How do you cover a greasy patch of protein when charged side chains run right alongside it? That is the problem posed by the addiction module toxin RelE from the Parcubacteria group. At this site, strands and helices bring isoleucine, valine and phenylalanine together with glutamates and arginines, which are costly to bury without a partner.

Target sequence: MYIIKESKKFRKSTRKYLRSGRIERENIESIVRILAIGGKLESKHKDHELKGRLQGVRECHMESDLLLLYQMDEENRTLLLINIGSHSELFK

The starting design, a 93-residue minibinder: NDDPPPDSIAGRIMIEVGRQVMEKIMSKKQHEKIFEKSVKSAAKSGDLSTESIASKVMKAVEKKYPKKFAKLSKGEKAAWKAGNKVLAKKVLQ

Here is the predicted structure of the unmutated complex.
Amino acid sequence: MYIIKESKKFRKSTRKYLRSGRIERENIESIVRILAIGGKLESKHKDHELKGRLQGVRECHMESDLLLLYQMDEENRTLLLINIGSHSELFK
Amino acid sequence: NDDPPPDSIAGRIMIEVGRQVMEKIMSKKQHEKIFEKSVKSAAKSGDLSTESIASKVMKAVEKKYPKKFAKLSKGEKAAWKAGNKVLAKKVLQ
């Protein structure tokens, strides 16, 4: 079980997409709930660790072509929600 | 205060996960009674903060159910306390 933290970017991006209706809150919460208890995401989410300078950051697919960037800190038992967005928005 | 807002994604899930840990030890009603008493105690002591309330709740639970509490992992105790801090933020707003 993990303590959950949100970056400022995650809060801003989430507010934007929820207000526009591009994604529903439950779609985000269902994924975060599984991660917070240390569960495994279903294969459709294509959850994986990023390479290079982002090593340690994980990416998974949500609905509406949005990605979740997150990080697990095993020492502090913390799930950091980094950002959500399209691939082009996240990796400019 | 770094606790997530109670209505945020993080806040809602932390309350939910903390409740899952709580249910290993006590009922929702028992926890609510302890929580209310801890808020009153914090107010009486002049330290009405989320950390003070959550710490008092965790101490009261440990005193009441010491054997069950000792069986919780460090991660479970931390998750339950974190959920109590978000609940305290909800009560104090």
């Amino acid at each position: 079980m993990y303590i959950i933290k949100e970056s400022k970017k995650f809060r801003k991006s989430t507010r934007k997409y929820l207000r526009s209706g591009r994604i529903e809150r439950e779609n985000i919460e269902s994924i975060v709930r599984i991660l917070a208890i240390g569960g495994k995401l279903e294969s459709k989410h294509k959850d994986h660790e990023l390479k290079g300078r982002l090593q340690g950051v994980r990416e998974c697919h949500m609905e509406s072509d949005l990605l979740l960037l997150y990080q697990m800190d095993e020492e502090n038992r913390t799930l950091l929600l980094i950002n959500i967005g399209s691939h082009s928005e996240l990796f400019k | 205060n770094d606790d997530p807002p109670p209505d945020s994604i993080a806040g809602r899930i932390m309350i939910e996960v903390g409740r899952q840990v709580m249910e290993k030890i006590m009922s929702k009603k028992q926890h609510e009674k302890i929580f209310e008493k801890s808020v009153k105690s914090a107010a009486k002591s002049g330290d009405l903060s989320t950390e003070s309330i959550a710490s008092k709740v965790m101490k009261a639970v440990e005193k009441k159910y010491p054997k069950k509490f000792a069986k919780l992992s460090k991660g479970e105790k931390a998750a339950w306390k974190a959920g109590n801090k978000v609940l305290a933020k909800k009560v104090l707003q």

All structures and outcomes here are computed predictions, and none has been confirmed by experiment. Each step changes the binder, starting from the best design so far and comparing against it.

What does Ile9Glu do? In the binder's first helix, Ile9 rests against the target's Phe10, Thr14, Ile28, Glu29 and Val32.

Result: Predicted binding is far weaker, and the binder cannot be placed reliably. The likely cause is a negative charge pushed into a largely nonpolar patch, next to the target's Glu29.

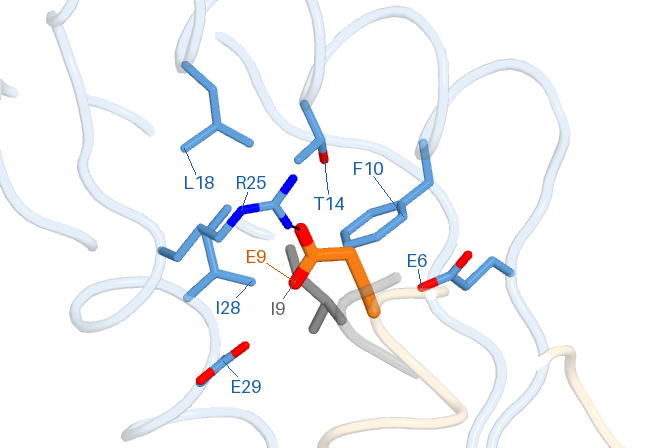
Ile9Glu, with the old side chain in gray, the new one in orange, and target residues including Phe10, Ile28 and Glu29 in blue. Dashes in these pictures mark polar contacts in a single prediction; the description keeps to bonds found in a majority of the models.

What about Ile13Phe, one turn along? Ile13 touches the target's Ile4, Glu29 and Arg33.

Result: This scores far below the starting design, with no dependable bound arrangement. The ring may be too bulky for the space between the target's strand and helix.

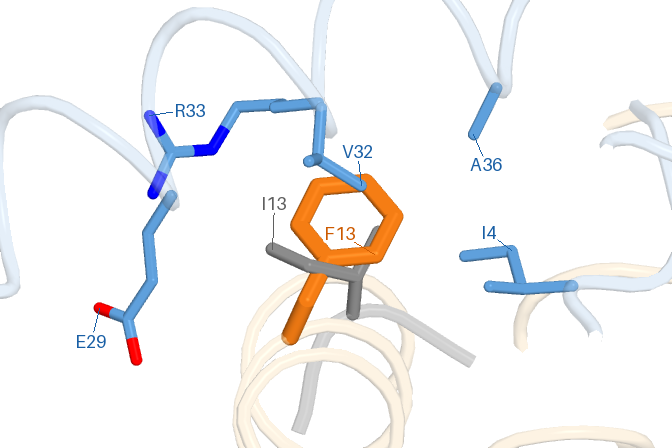
Ile13Phe among target residues Ile4, Glu29, Val32 and Arg33.

How does Ile13Val fare, trimming one carbon from the side chain that meets those same target residues?

Result: The design is predicted to bind better, and Val13 is kept. It retains the old contacts and adds the target's Val32, although binder Glu16 loses its salt bridge to target Arg33. A smaller branched side chain may let the helix settle more comfortably.

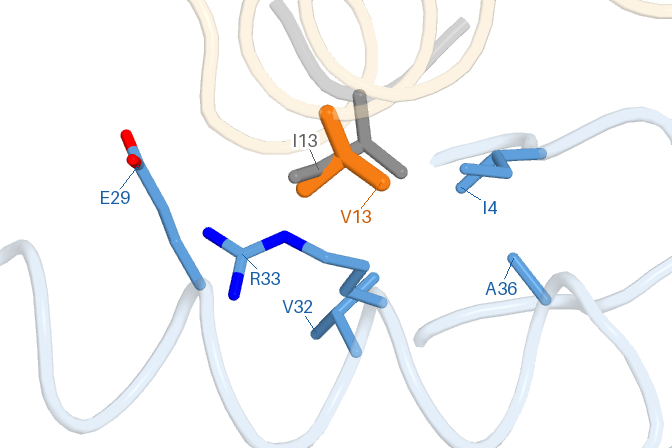
Ile13Val beside target residues Ile4, Glu29, Val32 and Arg33.

What happens with Ala79Tyr? Ala79, in the binder's fifth helix, touches the target's Met1.

Result: The modelled interaction gets stronger, so Tyr79 carries forward. The tyrosine lies along target Met1, Tyr2 and Ile3 and hydrogen-bonds to the backbone of Tyr2. Wider coverage of the target's N-terminus plausibly helps in this design.

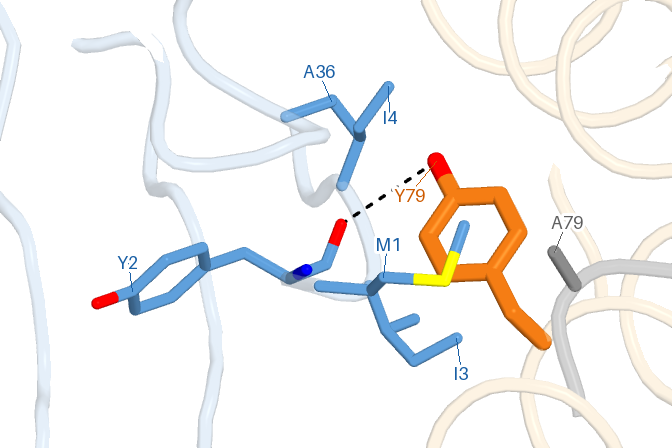
Ala79Tyr with the target's Met1, Tyr2 and Ile3.

What follows from Val17Ala? At this stage, Val17 in the first helix leans on the target's Ile37.

Result: The change is predicted to impair binding greatly. Alanine makes no lasting contact, while binder Met14 loses target Ile3 and binder Val21 loses target Met1. Valine's bulk probably supports the packing along this stretch.

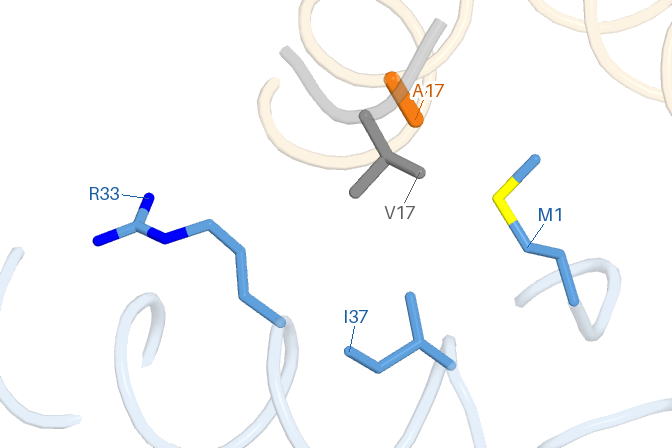
Val17Ala near target residues Met1, Arg33 and Ile37.

How does the interface take Ser8Asp + Arg12Gln + Glu16Leu? Binder Arg12 lies against the target's like-charged Arg25 and forms a salt bridge with its Glu29. Ser8, in a loop, only grazes target Glu6, as Glu16 does target Arg33.

Result: Predicted binding is weaker. Asp8 pairs with target Arg11 but sits near the negative Glu6, Leu16 meets Arg33, and Gln12 hardly reaches the target. The lost bridge to Glu29 and the new repulsion may outweigh the gains.

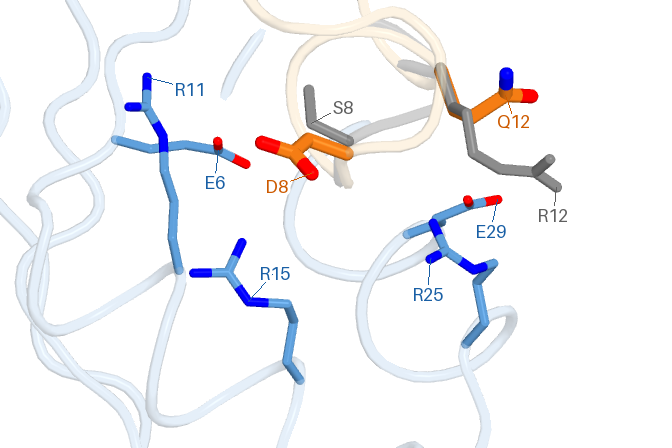
Arg12Gln and Ser8Asp with target residues Glu6, Arg11, Arg25 and Glu29.

What comes of Ile9Phe + Ala10Gly + Glu76Asn? Ile9 occupies the patch around target Phe10, Ala10 sits against target Ile4 and Glu6, and both hydrogen-bond to Glu6 through their backbones. Glu76, in the fifth helix, touches target Met1.

Result: The variant scores far below the best design so far, and its position on the target is uncertain. Phenylalanine could crowd the patch and glycine could loosen the helix, but the effects cannot be separated.

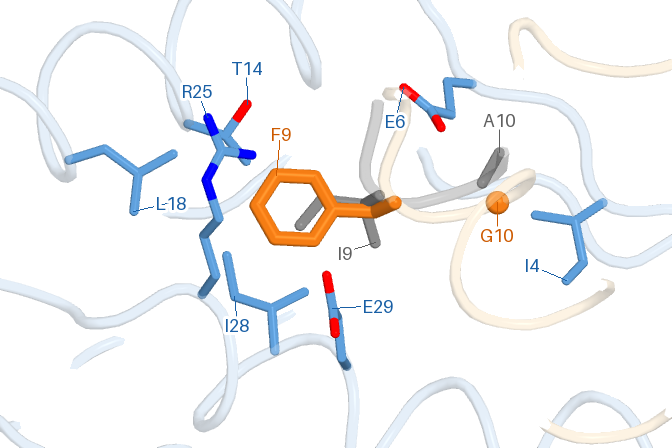
Ile9Phe and Ala10Gly with target residues including Ile4, Glu6 and Ile28.

And Ala10Val + Glu76Ala? These replace the alanine facing target Ile4 and Glu6 and the glutamate beside target Met1.

Result: The pair is predicted to bind far worse, and no convincing complex emerges. Valine may not fit where the backbone approaches so closely, though losing Glu76 could also matter.

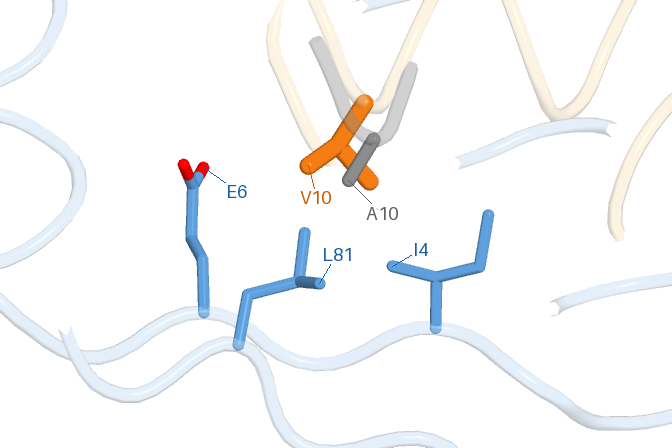
Ala10Val beside the target's Ile4, Glu6 and Leu81.

What is the effect of Ile9Tyr + Ala10Lys + Tyr79Ile? The old residues cover, respectively, the target's Phe10 patch, its Ile4 and Glu6, and its N-terminus.

Result: The modelled interaction gets much weaker, leaving no trustworthy contacts to read. Two larger side chains on a close-fitting helix face suggest crowding, and isoleucine cannot make Tyr79's side-chain hydrogen bond.

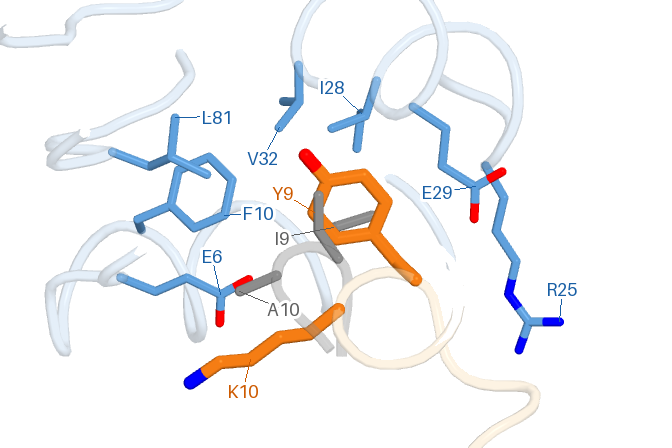
Ile9Tyr and Ala10Lys with target residues including Glu6, Phe10 and Val32.

Does Met14Gln shift the prediction? Met14, in the first helix, lies against Ile3 and Ile4 of a target strand.

Result: Predicted binding is about the same, and Met14 stays. Glutamine still touches Ile4 and hydrogen-bonds to its backbone, but gives up Ile3. The polar bond seems to roughly repay the lost packing.

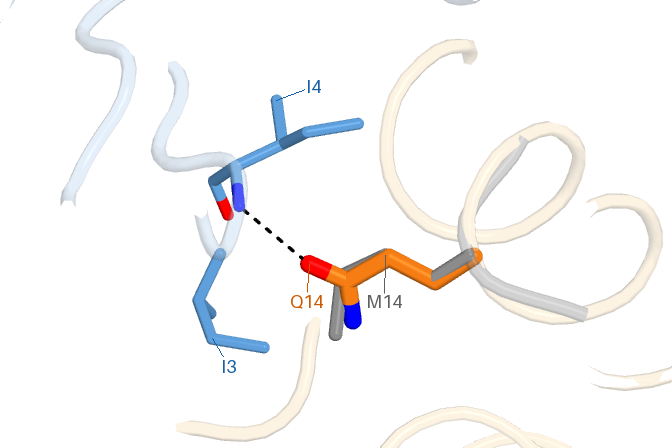
Met14Gln next to target residues Ile3 and Ile4.

Where does Asp7Tyr + Val13Met + Tyr79Leu lead? The backbone of loop residue Asp7 hydrogen-bonds to target Arg25, Val13 nestles between the target's Ile4 and helix, and Tyr79 covers its N-terminus.

Result: This step is predicted to impair binding severely. Met13 and Leu79 keep the same neighbours, but the hydrogen bonds from positions 7 and 79 vanish, and binder Ile9 loses target Val32 and its bond to Glu6. The longer methionine might displace the helix, though any of the changes could contribute.

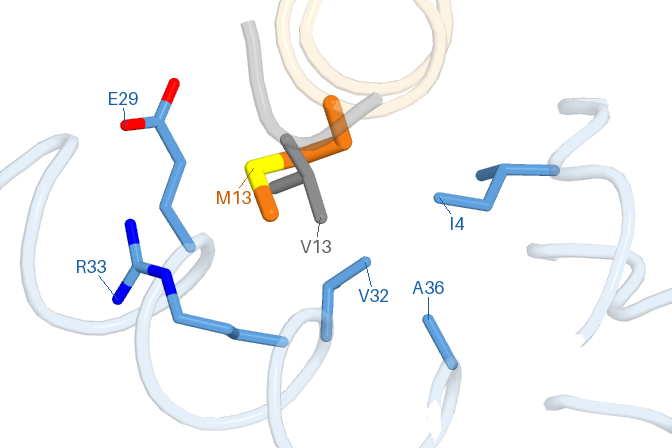
Val13Met among target residues Ile4, Glu29, Val32 and Arg33.

How about Pro4Met + Arg12Ile + Glu76Trp? Loop residue Pro4 brushes target Arg11, Arg12 pairs with target Glu29, and Glu76 rests on target Met1.

Result: Predicted binding is much weaker. Met4 reaches target Lys5 and Glu6, Ile12 touches Arg25 and Glu29, and Trp76 stays on Met1. However, the salt bridge disappears, as does binder Tyr79's hydrogen bond. Covering charged residues with nonpolar ones is probably a poor trade.

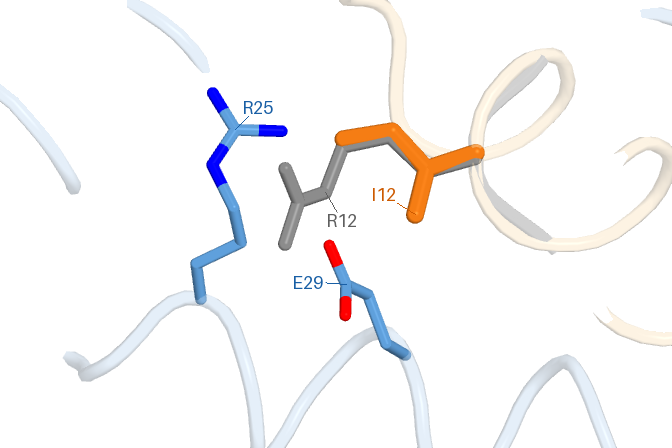
Arg12Ile facing the target's Arg25 and Glu29.

What does Ser8Ala + Ile9Arg + Arg12Glu bring? Ser8 skims target Glu6, Ile9 fills the Phe10 patch, and Arg12 offsets the charge of target Glu29.

Result: It scores far below the best design so far, without a reliable placement. Plausibly, arginine is costly to bury in the patch and Glu12 repels Glu29.

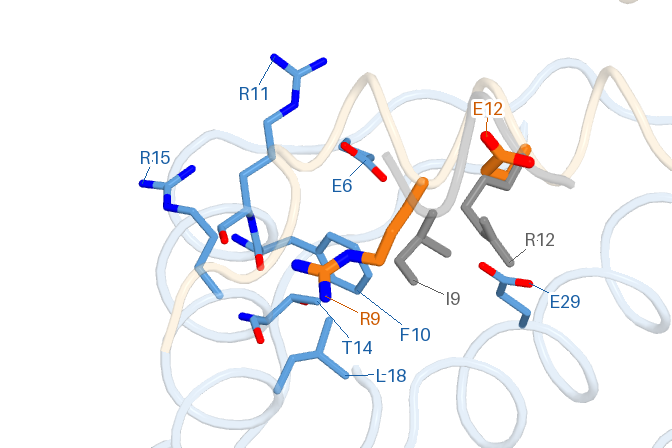
Ile9Arg and Arg12Glu laid onto the earlier design's pose, with target residues including Phe10, Thr14 and Glu29.

What happens with Met14Gln + Arg19Gln + Gly83Ser? Met14 touches target Ile3 and Ile4, while Arg19 in the first helix and Gly83 in the fifth have no consistent target partner.

Result: The combination is predicted to improve binding, and all three changes are kept. Gln14 bonds to the backbone of target Ile4, while Gln19 and Ser83 remain without partners. Binder Ser8 gains a hydrogen bond to target Glu6 and binder Ala82 meets target Ile3, although Tyr79 loses its hydrogen bond. Since Met14Gln alone was neutral, the other changes presumably contribute indirectly.

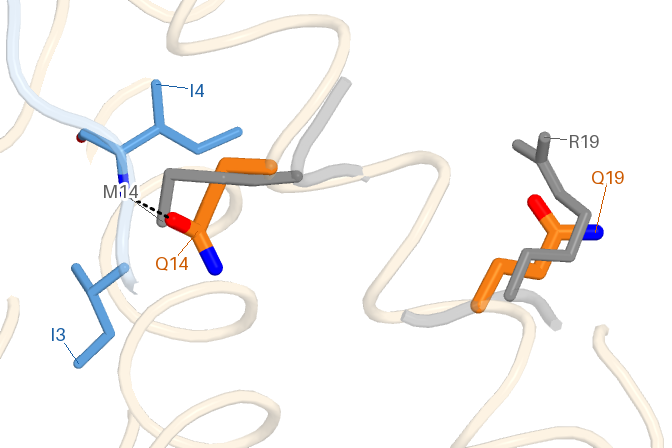
Met14Gln and Arg19Gln, shown with target residues Ile3 and Ile4.

How does Pro4Glu + Ile9Arg + Glu16Asp compare? Pro4 now lightly touches target Ile4, Ile9 contacts target Phe10, Ile28 and Glu29, and Glu16 again forms a salt bridge with target Arg33.

Result: The design is predicted to bind far worse, and its bound position is unresolved. Charge at position 9 is again a suspect, and the shorter Asp16 may also struggle to reach Arg33.

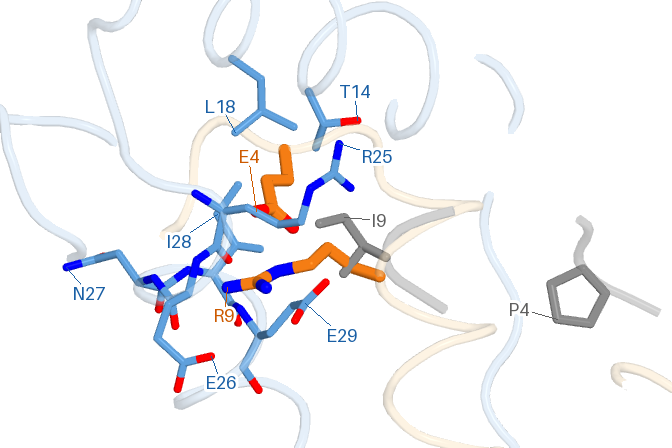
Ile9Arg and Pro4Glu laid onto the earlier design's pose, with target residues including Arg25, Ile28 and Glu29.

What about Ile25Val + Tyr79Ala? Binder Ile25, in the first helix, makes no regular contact with the target, while Tyr79 still lies along target Met1, Tyr2 and Ile3.

Result: The modelled interaction gets stronger, and both changes are kept. Ala79 touches only Met1, but binder Gln14 adds a hydrogen bond to the backbone of target Tyr2 and settles against Ile4, and binder Ile9 regains target Val32. Removing the ring may let Gln14 take over tyrosine's earlier role, though Val25 could share the credit.

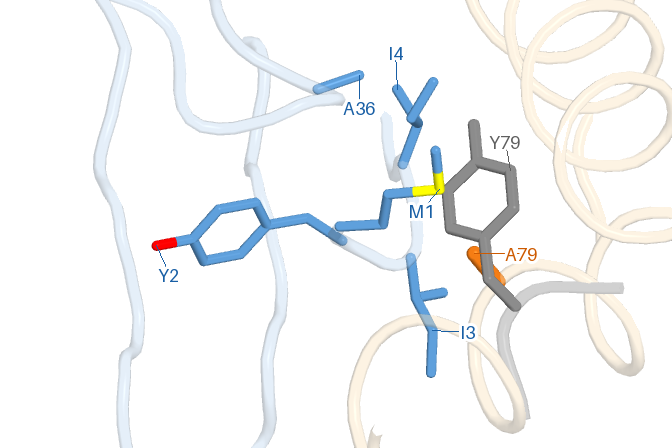
Tyr79Ala beside target residues Met1, Tyr2, Ile3 and Ile4.

That makes this design the best overall, with predicted binding far stronger than at the start and a confidently modelled interface. It carries Ile13Val + Met14Gln + Arg19Gln + Ile25Val + Gly83Ser, with position 79 back at alanine.

Final sequence: NDDPPPDSIAGRVQIEVGQQVMEKVMSKKQHEKIFEKSVKSAAKSGDLSTESIASKVMKAVEKKYPKKFAKLSKGEKAAWKASNKVLAKKVLQ

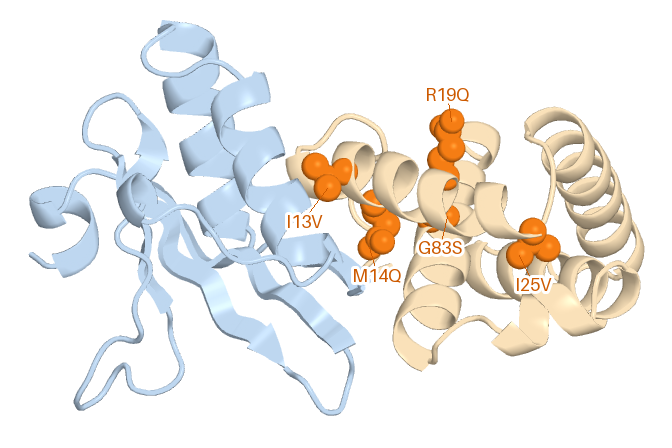
The final complex, with the target in pale blue, the binder in pale orange, and side chains that differ from the start as orange spheres.

The predictions favor a binder whose first helix presents compact nonpolar side chains: Ile9 against the target's Phe10, Ile28 and Val32, Ala10 close to its Ile4 and Glu6, Val13 between its strand and helix, and Val17 on its Met1 and Ile37. Alongside, binder Arg12 and Glu16 supply opposite charges for target Glu29 and Arg33. The target's N-terminal backbone appears to welcome a hydrogen-bond partner, here Gln14, while binder Val21, Glu76, Ala78, Ala79 and Ala82 cover target Met1 and Ile3.

The predictions argue against a charge at binder position 9, a bulky ring at 13, and shrinking 17 to alanine. On the less direct evidence of combined changes, they also discourage aromatics at 9, replacing Ala10, and giving up the positive charge at 12.